The target is a UspA domain-containing protein from Bacillaceae, a member of the universal stress protein family. Its binding site is a helical surface with adjoining loops, where aromatic and aliphatic side chains lie beside polar ones. The binder is a nanobody, and both chains are numbered sequentially, without an antibody scheme. All structures and effects on binding described here are computed predictions, not laboratory measurements.

Target sequence: MSKKIIVPIDDSIHSHHALQFALKIAKEMDGEIVIVNVQPNLFTPNIQRFIAKGEIQQYLQQMADEILEKASELISEEDVQVEKIVRIGIPKVEITKLAKELNAHQIVMGSRGMGPVKSAVLGSVSIGVLQLTPCPVTIVP

Starting nanobody: QLQLVESGGGLVQAGGSMRLSCAASRNIKNDAVGWHRQAPGKQRELVAKIIGDSISYADSVKGRFTISRDNTKNTVYLQMNSLKVEDTAVYYCAALSPRRGLLYWGQGTQVTVSS

The predicted pose of the binder on its target:
């Protein structure tokens, strides 16, 4: 039985609100929080003419670490275990793949991410996760 | 969208100095930035780049060229000293948007070094 709650984080206020909500759930079920940041795949020939492969990896890791560290500080004083995971790829694919790998209890995510603010109810990542998810998803406004 | 506009190129005698500027249409504080050049009949090559806190140069320009960035002006510079005829090329500014994973190029500025 998995007590892991996956929370995708992208430095947006919506993802941080989702994290705070996930904390409440995790406390009630004696669960764990797994925060995940998905970085874009920059290992393309066009980009590699500008940045070497090893430099790309370091660059992506640095950006992901900053995002996840900031998010984890929001709950650092809480009595809940938190794991940080970095993935490279398409957000909806990597988030749902991680949920399957961990046999996650649920995914808790914001309704929108870092994209332009619009009147749309759900962002493209949230819609994609709902279409592919192997477990329940909680959308936090 | 990001637009990059190079300026500062022109004709200079060997041994001279020149500074190129690259104006960005938005804040590029977190972008990886750099300069490339393309001489006639040759492929475009890296000259200098800034990635995070790391600055690097092509061997052919080390000690002569300096890349810098002024984030308050959204501008990237290339200071070129001790210019050689071999430095003659079209110089292109590049920026990689980390969040979008997109690489942008300017239109280029011609640098011609005469003997």
């Amino acid at each position: 039985m998995s007590k892991k709650i996956i929370v995708p984080i992208d430095d947006s206020i919506h993802s941080h609100h989702a994290l705070q909500f996930a904390l409440k759930i995790a406390k009630e079920m004696d669960g764990e929080i797994v925060i995940v940041n998905v970085q874009p795949n920059l290992f393309t020939p066009n980009i590699q003419r500008f940045i070497a492969k090893g430099e790309i990896q370091q660059y992506l890791q640095q950006m992901a670490d900053e995002i996840l560290e900031k998010a984890s500080e929001l709950i650092s004083e809480e009595d809940v275990q938190v794991e940080k995971i970095v993935r490279i790829g398409i957000p909806k694919v990597e988030i749902t793949k991680l949920a399957k790998e961990l046999n996650a209890h649920q995914i808790v995510m914001g309704s929108r991410g870092m994209g332009p603010v619009k009147s749309a109810v759900l962002g493209s990542v949230s819609i994609g996760v709902l279409q592919l998810t192997p477990c329940p998803v909680t959308i936090v406004p | 969208q990001l637009q990059l506009v190079e300026s500062g190129g022109g004709l200079v005698q060997a041994g001279g100095s020149m500074r190129l500027s690259c104006a960005a249409s938005r804040n590029i504080k977190n972008d990886a930035v750099g300069w490339h050049r393309q001489a006639p009949g040759k492929q475009r090559e890296l000259v200098a780049k800034i990635i995070g806190d790391s600055i690097s140069y092509a061997d052919s320009v080390k000690g002569r060229f300096t890349i810098s960035r002024d984030n308050t002006k959204n501008t990237v510079y290339l200071q070129m000293n001790s210019l050689k005829v071999e430095d003659t090329a079209v110089y292109y500014c590049a920026a990689l948007s980390p969040r979008r994973g997109l690489l942008y190029w300017g239109q280029g500025t011609q640098v011609t070094v005469s003997s």

In the starting model, the nanobody surrounds target Phe50 with framework His36 and CDR3 residues Ala94, Leu96 and Leu103. Target Tyr59 hydrogen-bonds to the CDR1 backbone at Asn30 and Ala32 and lies against binder Ile51 and Pro98. In CDR2, Lys49 forms a salt bridge with target Glu55. Each step mutates the baseline, the best design so far.

Step 1 makes L96A in CDR3, which ranks about level with the baseline and is not kept. Leu96 rests against target Ile47, Phe50 and Ile51, whereas alanine reaches only Phe50. New packing appears elsewhere, including binder Ala32 against target Ile51 and binder Lys49 against Phe50, and may offset the loss.

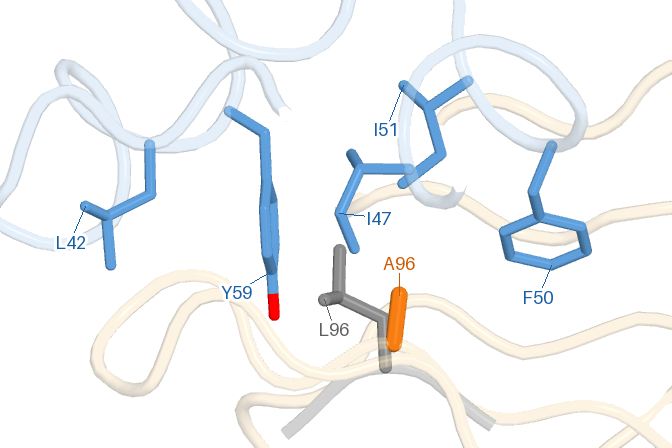
L96A, with the old side chain in gray, the new in orange, and target residues including Ile47, Phe50 and Ile51 in blue. Only one of the repeated predictions is pictured each time, with dashes for its possible hydrogen bonds; a bond that most other predictions lack is treated as absent in the text.

In step 2, R99S in CDR3 is predicted to be tolerated, and the baseline stands. Arg99 lies against target Met114, while the short serine only grazes target Pro40. The methionine contact therefore seems dispensable.

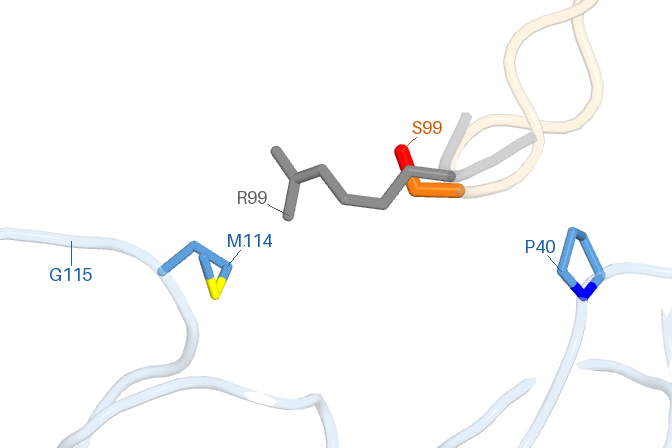
R99S beside target Pro40, Met114 and Gly115.

Step 3 combines D31E+A94L+L96Y, and the modelled interface deteriorates sharply. In the baseline, Asp31 of CDR1 skims target Tyr59, while Ala94 and Leu96 both meet target Phe50. The variant cannot be placed reliably and is discarded. Larger side chains may crowd the phenylalanine, but no single mutation can be blamed.

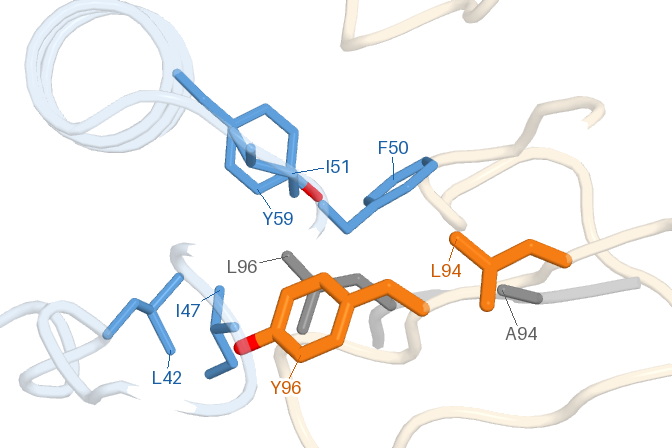
A94L+L96Y with target Leu42, Ile47, Phe50, Ile51 and Tyr59.

With V33L+R100Y+G101E, step 4 ranks lower and is dropped. Beforehand, Val33 of CDR1 brushes target Phe50; in CDR3, Arg100 has no stable partner and Gly101 lightly touches target Leu42 and Ile47. The variant's position is uncertain, so its contacts offer no explanation, although a carboxylate beside those hydrophobic residues could be costly.

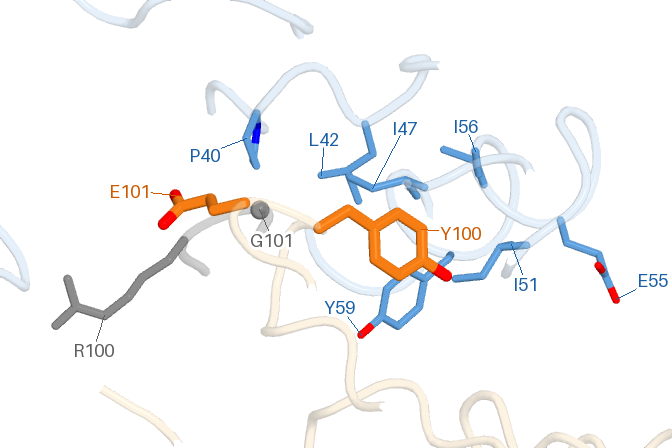
R100Y+G101E laid onto the earlier design's pose, with target residues including Pro40, Leu42 and Ile47.

Step 5, K29R+V33L+G101A, leaves the ranking essentially unchanged and is not adopted. CDR1 position 29 makes no lasting contact with either side chain, and Leu33 touches target Phe50 as lightly as valine does. Ala101 adds a faint contact with target Pro40, and binder Leu46 now meets Phe50. Since V33L is tolerated here, the CDR3 mutations are the likelier cause of the decline in step 4.

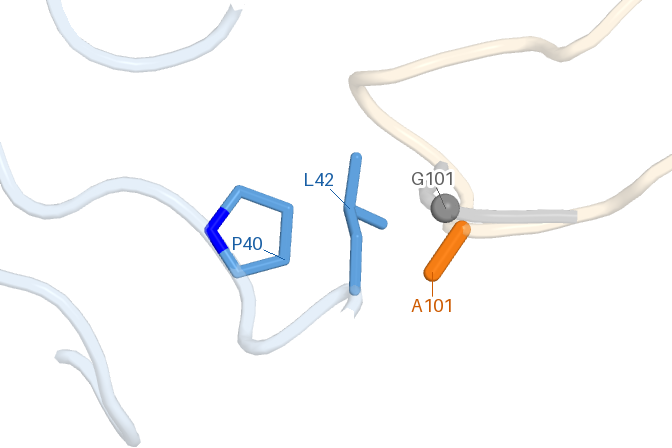
G101A beside target Pro40 and Leu42.

Step 6 introduces D53T+S54R+G101R, and the modelled interface improves, making this the baseline. In CDR2, Asp53 and Ser54 have no steady partners. Their replacements reach the helical surface: Thr53 packs against target Gln62 and hydrogen-bonds to it through backbone and side chain, while Arg54 hydrogen-bonds to target Gln58. In CDR3, Arg101 lies along target Pro40 and Leu42 and hydrogen-bonds to the Asn41 backbone. Arginine suits such a loop because its aliphatic stem can cover nonpolar surface while its tip donates hydrogen bonds. This step alone cannot divide the credit.

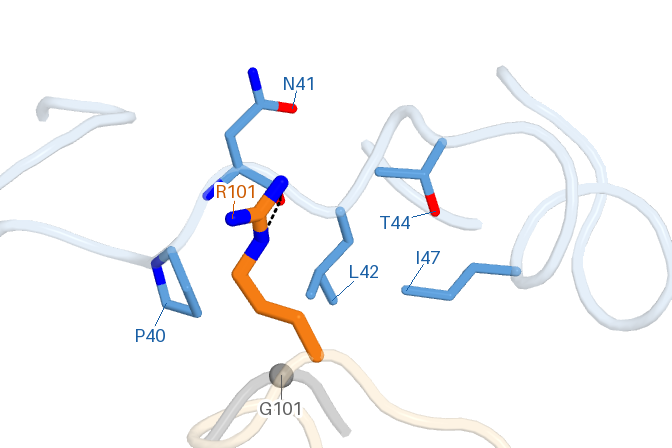
G101R with target Pro40, Asn41, Leu42, Thr44 and Ile47.

S56T in CDR2, step 7, is predicted to be neutral, so the baseline stays. Serine and threonine both just reach target Glu55, and the added methyl group finds nothing new to cover.

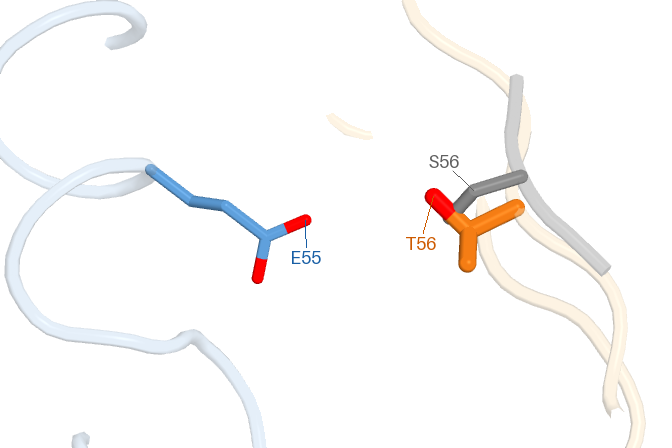
S56T beside target Glu55.

Step 8 makes N30D in CDR1, giving a design that is less likely to bind, by the model. The backbone hydrogen bond to target Tyr59 survives, so the contacts do not explain the decline. The added negative charge may be unfavorable here, or the amide may help shape the loop. Asn30 is retained.

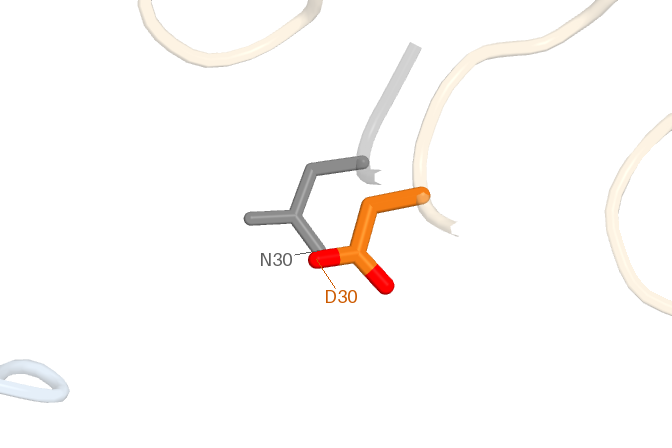
N30D, with no target residue close enough to be drawn.

In step 9, G52V+T53D+R54S ranks about the same and is not carried forward. Restoring the original residues at 53 and 54 removes their hydrogen bonds to target Gln62 and Gln58. Meanwhile, Val52 in CDR2 packs against target Tyr59 and Gln62, which glycine only skims, and binder Leu96 gains contact with Tyr59. Either this packing compensates, or the lost bonds contribute little.

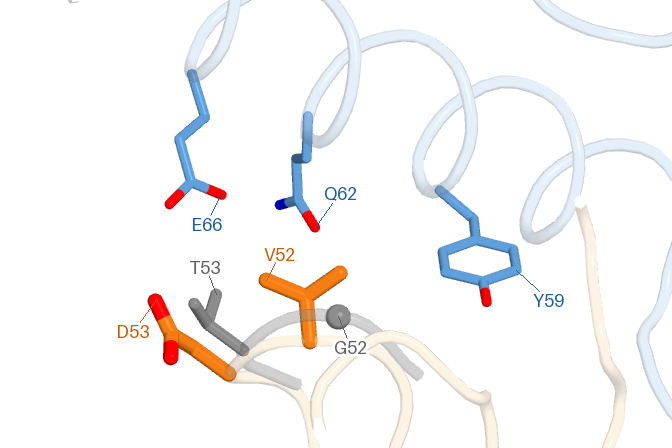
G52V+T53D with target Tyr59, Gln62 and Glu66.

Step 10, R101N, is predicted to be severely damaging, and Arg101 stays. Where arginine spans the target loop from Pro40 to Leu42, the asparagine variant has no dependable binding arrangement. Lost reach may be only part of the reason, since glycine and alanine are accommodated in earlier designs. Asparagine, perhaps like glutamate in step 4, may place a polar group against the nonpolar surface that arginine covers with its stem.

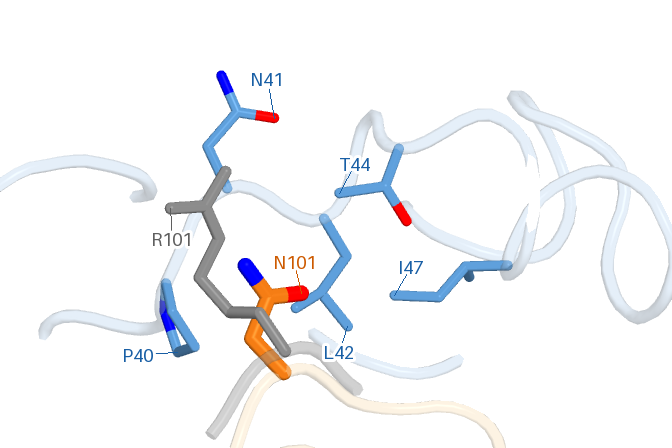
R101N with target Pro40, Asn41, Leu42, Thr44 and Ile47.

Step 11 places G34K in CDR1, which ranks higher and becomes the baseline. Gly34 scarcely touches target Phe50, whereas lysine packs against it and hydrogen-bonds to its backbone. Other contacts give way: binder His36 leaves Phe50, binder Lys49 loses a hydrogen bond to that same backbone, and binder Ile51 leaves target Glu55. A long stem with a donor at its tip apparently outweighs these losses.

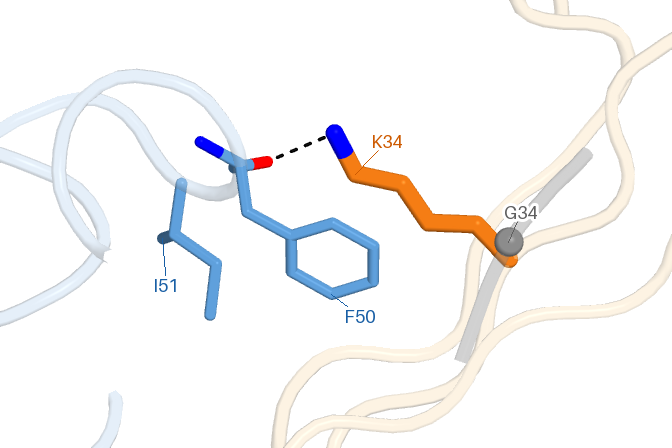
G34K beside target Phe50 and Ile51.

S56T+L102Q, step 12, is predicted to be advantageous, and both mutations enter the baseline. Neither position 56 in CDR2 nor 102 in CDR3 holds a steady target contact before or after, although neighboring Leu103 gains packing against target Asn46. The effect may be indirect, through the conformation of CDR3. The neutral result for S56T in step 7 points toward L102Q, but that comparison uses a different baseline.

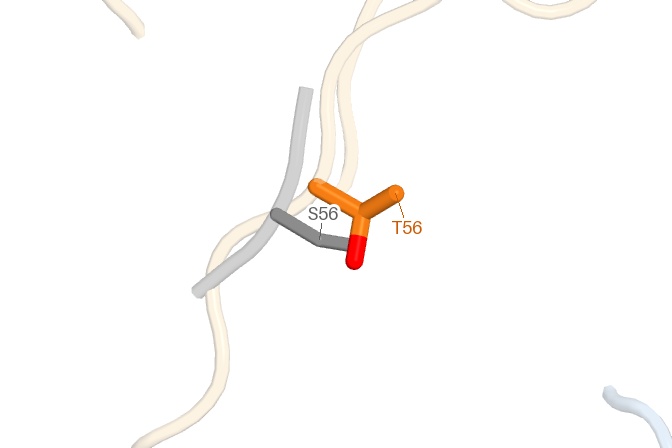
S56T, with no target residue near enough to appear.

With T53S in step 13, the modelled interface holds level and the baseline is unchanged. Serine preserves the backbone and side-chain hydrogen bonds to target Gln62 but loses threonine's packing, suggesting that the methyl group matters little.

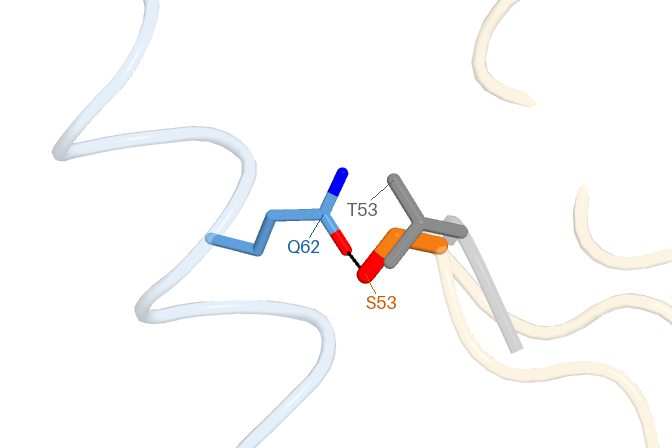
T53S beside target Gln62.

Step 14 combines A32I+R54H+L96W, which ranks far lower and is rejected. The nanobody shifts on the target. Ile32 meets target Glu55 and Tyr59 but lacks alanine's backbone hydrogen bond to the tyrosine. His54 trades the bond to target Gln58 for packing against Gln62, and Trp96 touches target Leu42, Ile47, Ile51 and Ile56 but leaves Phe50. Binder Lys34 also stops packing against Phe50 and forms a salt bridge with Glu55, while Thr53 loses a hydrogen bond to Gln62. Added bulk plausibly displaces the binder, although tryptophan, like tyrosine in step 3, is not tested alone.

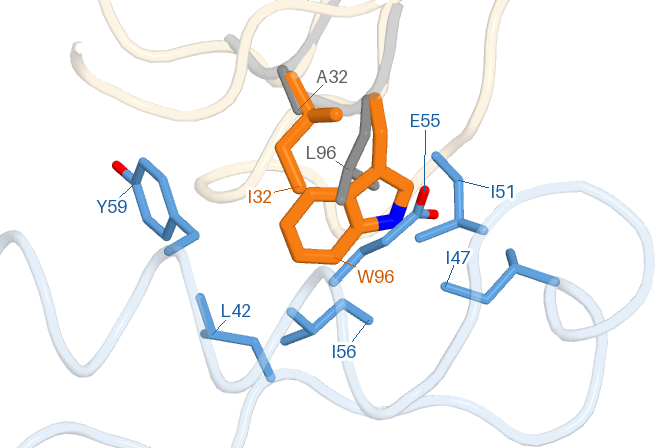
A32I+L96W, with the old binder laid onto the new pose and target residues including Ile47, Ile51, Glu55 and Tyr59.

In step 15, T53D is predicted to be tolerated but is not adopted. Aspartate keeps the backbone hydrogen bond and packing with target Gln62 while losing the side-chain bond, and binder Ile51 regains contact with target Glu55. Position 53 thus appears permissive among the small polar residues tried.

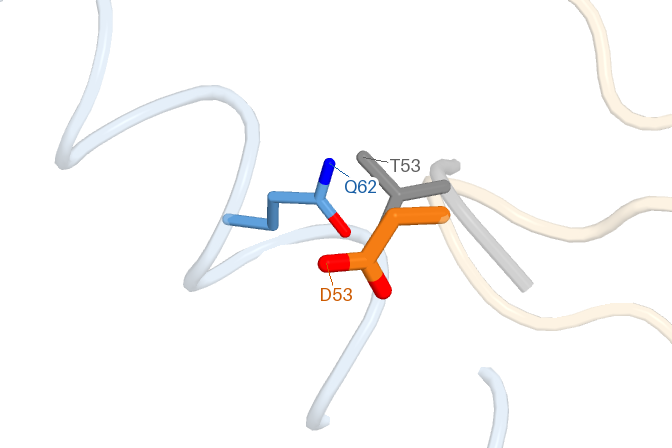
T53D beside target Gln62.

The best design overall is the baseline from step 12, carrying G34K+D53T+S54R+S56T+G101R+L102Q. It ranks far higher than the start, and its interface is predicted with moderate confidence.

Final nanobody: QLQLVESGGGLVQAGGSMRLSCAASRNIKNDAVKWHRQAPGKQRELVAKIIGTRITYADSVKGRFTISRDNTKNTVYLQMNSLKVEDTAVYYCAALSPRRRQLYWGQGTQVTVSS

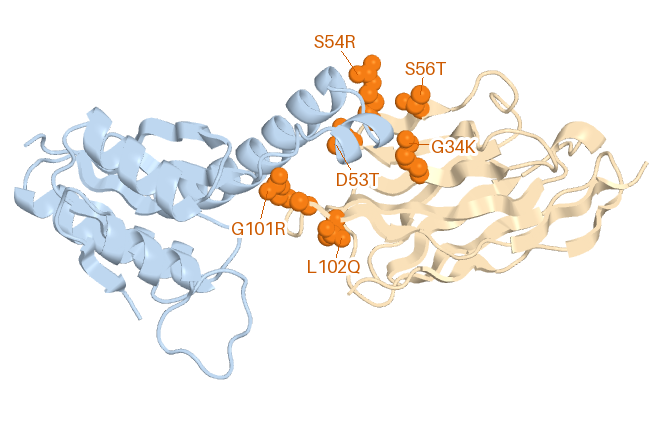
The final complex, with the target in pale blue, the binder in pale orange and side chains that differ from the start as orange spheres.

For this target, the predictions favor a binder that fits closely around Phe50 and Tyr59. Binder Ala94, Leu96, Leu103 and framework Trp105 supply nonpolar surface for the phenylalanine, while Ala32, Ile51 and Pro98 cover the tyrosine and the CDR1 backbone hydrogen-bonds to it. At binder positions 34 and 101, the model prefers lysine and arginine respectively, long side chains that combine packing with a hydrogen bond to the target backbone. Binder Lys49, Thr53 and Arg54 provide polar partners for target Glu55, Gln62 and Gln58, though position 53, like 99, leaves room for variation. The predictions argue against aspartate at binder position 30, asparagine and possibly glutamate at 101, and combinations that put a large aromatic residue at 96 while enlarging Ala32 or Ala94.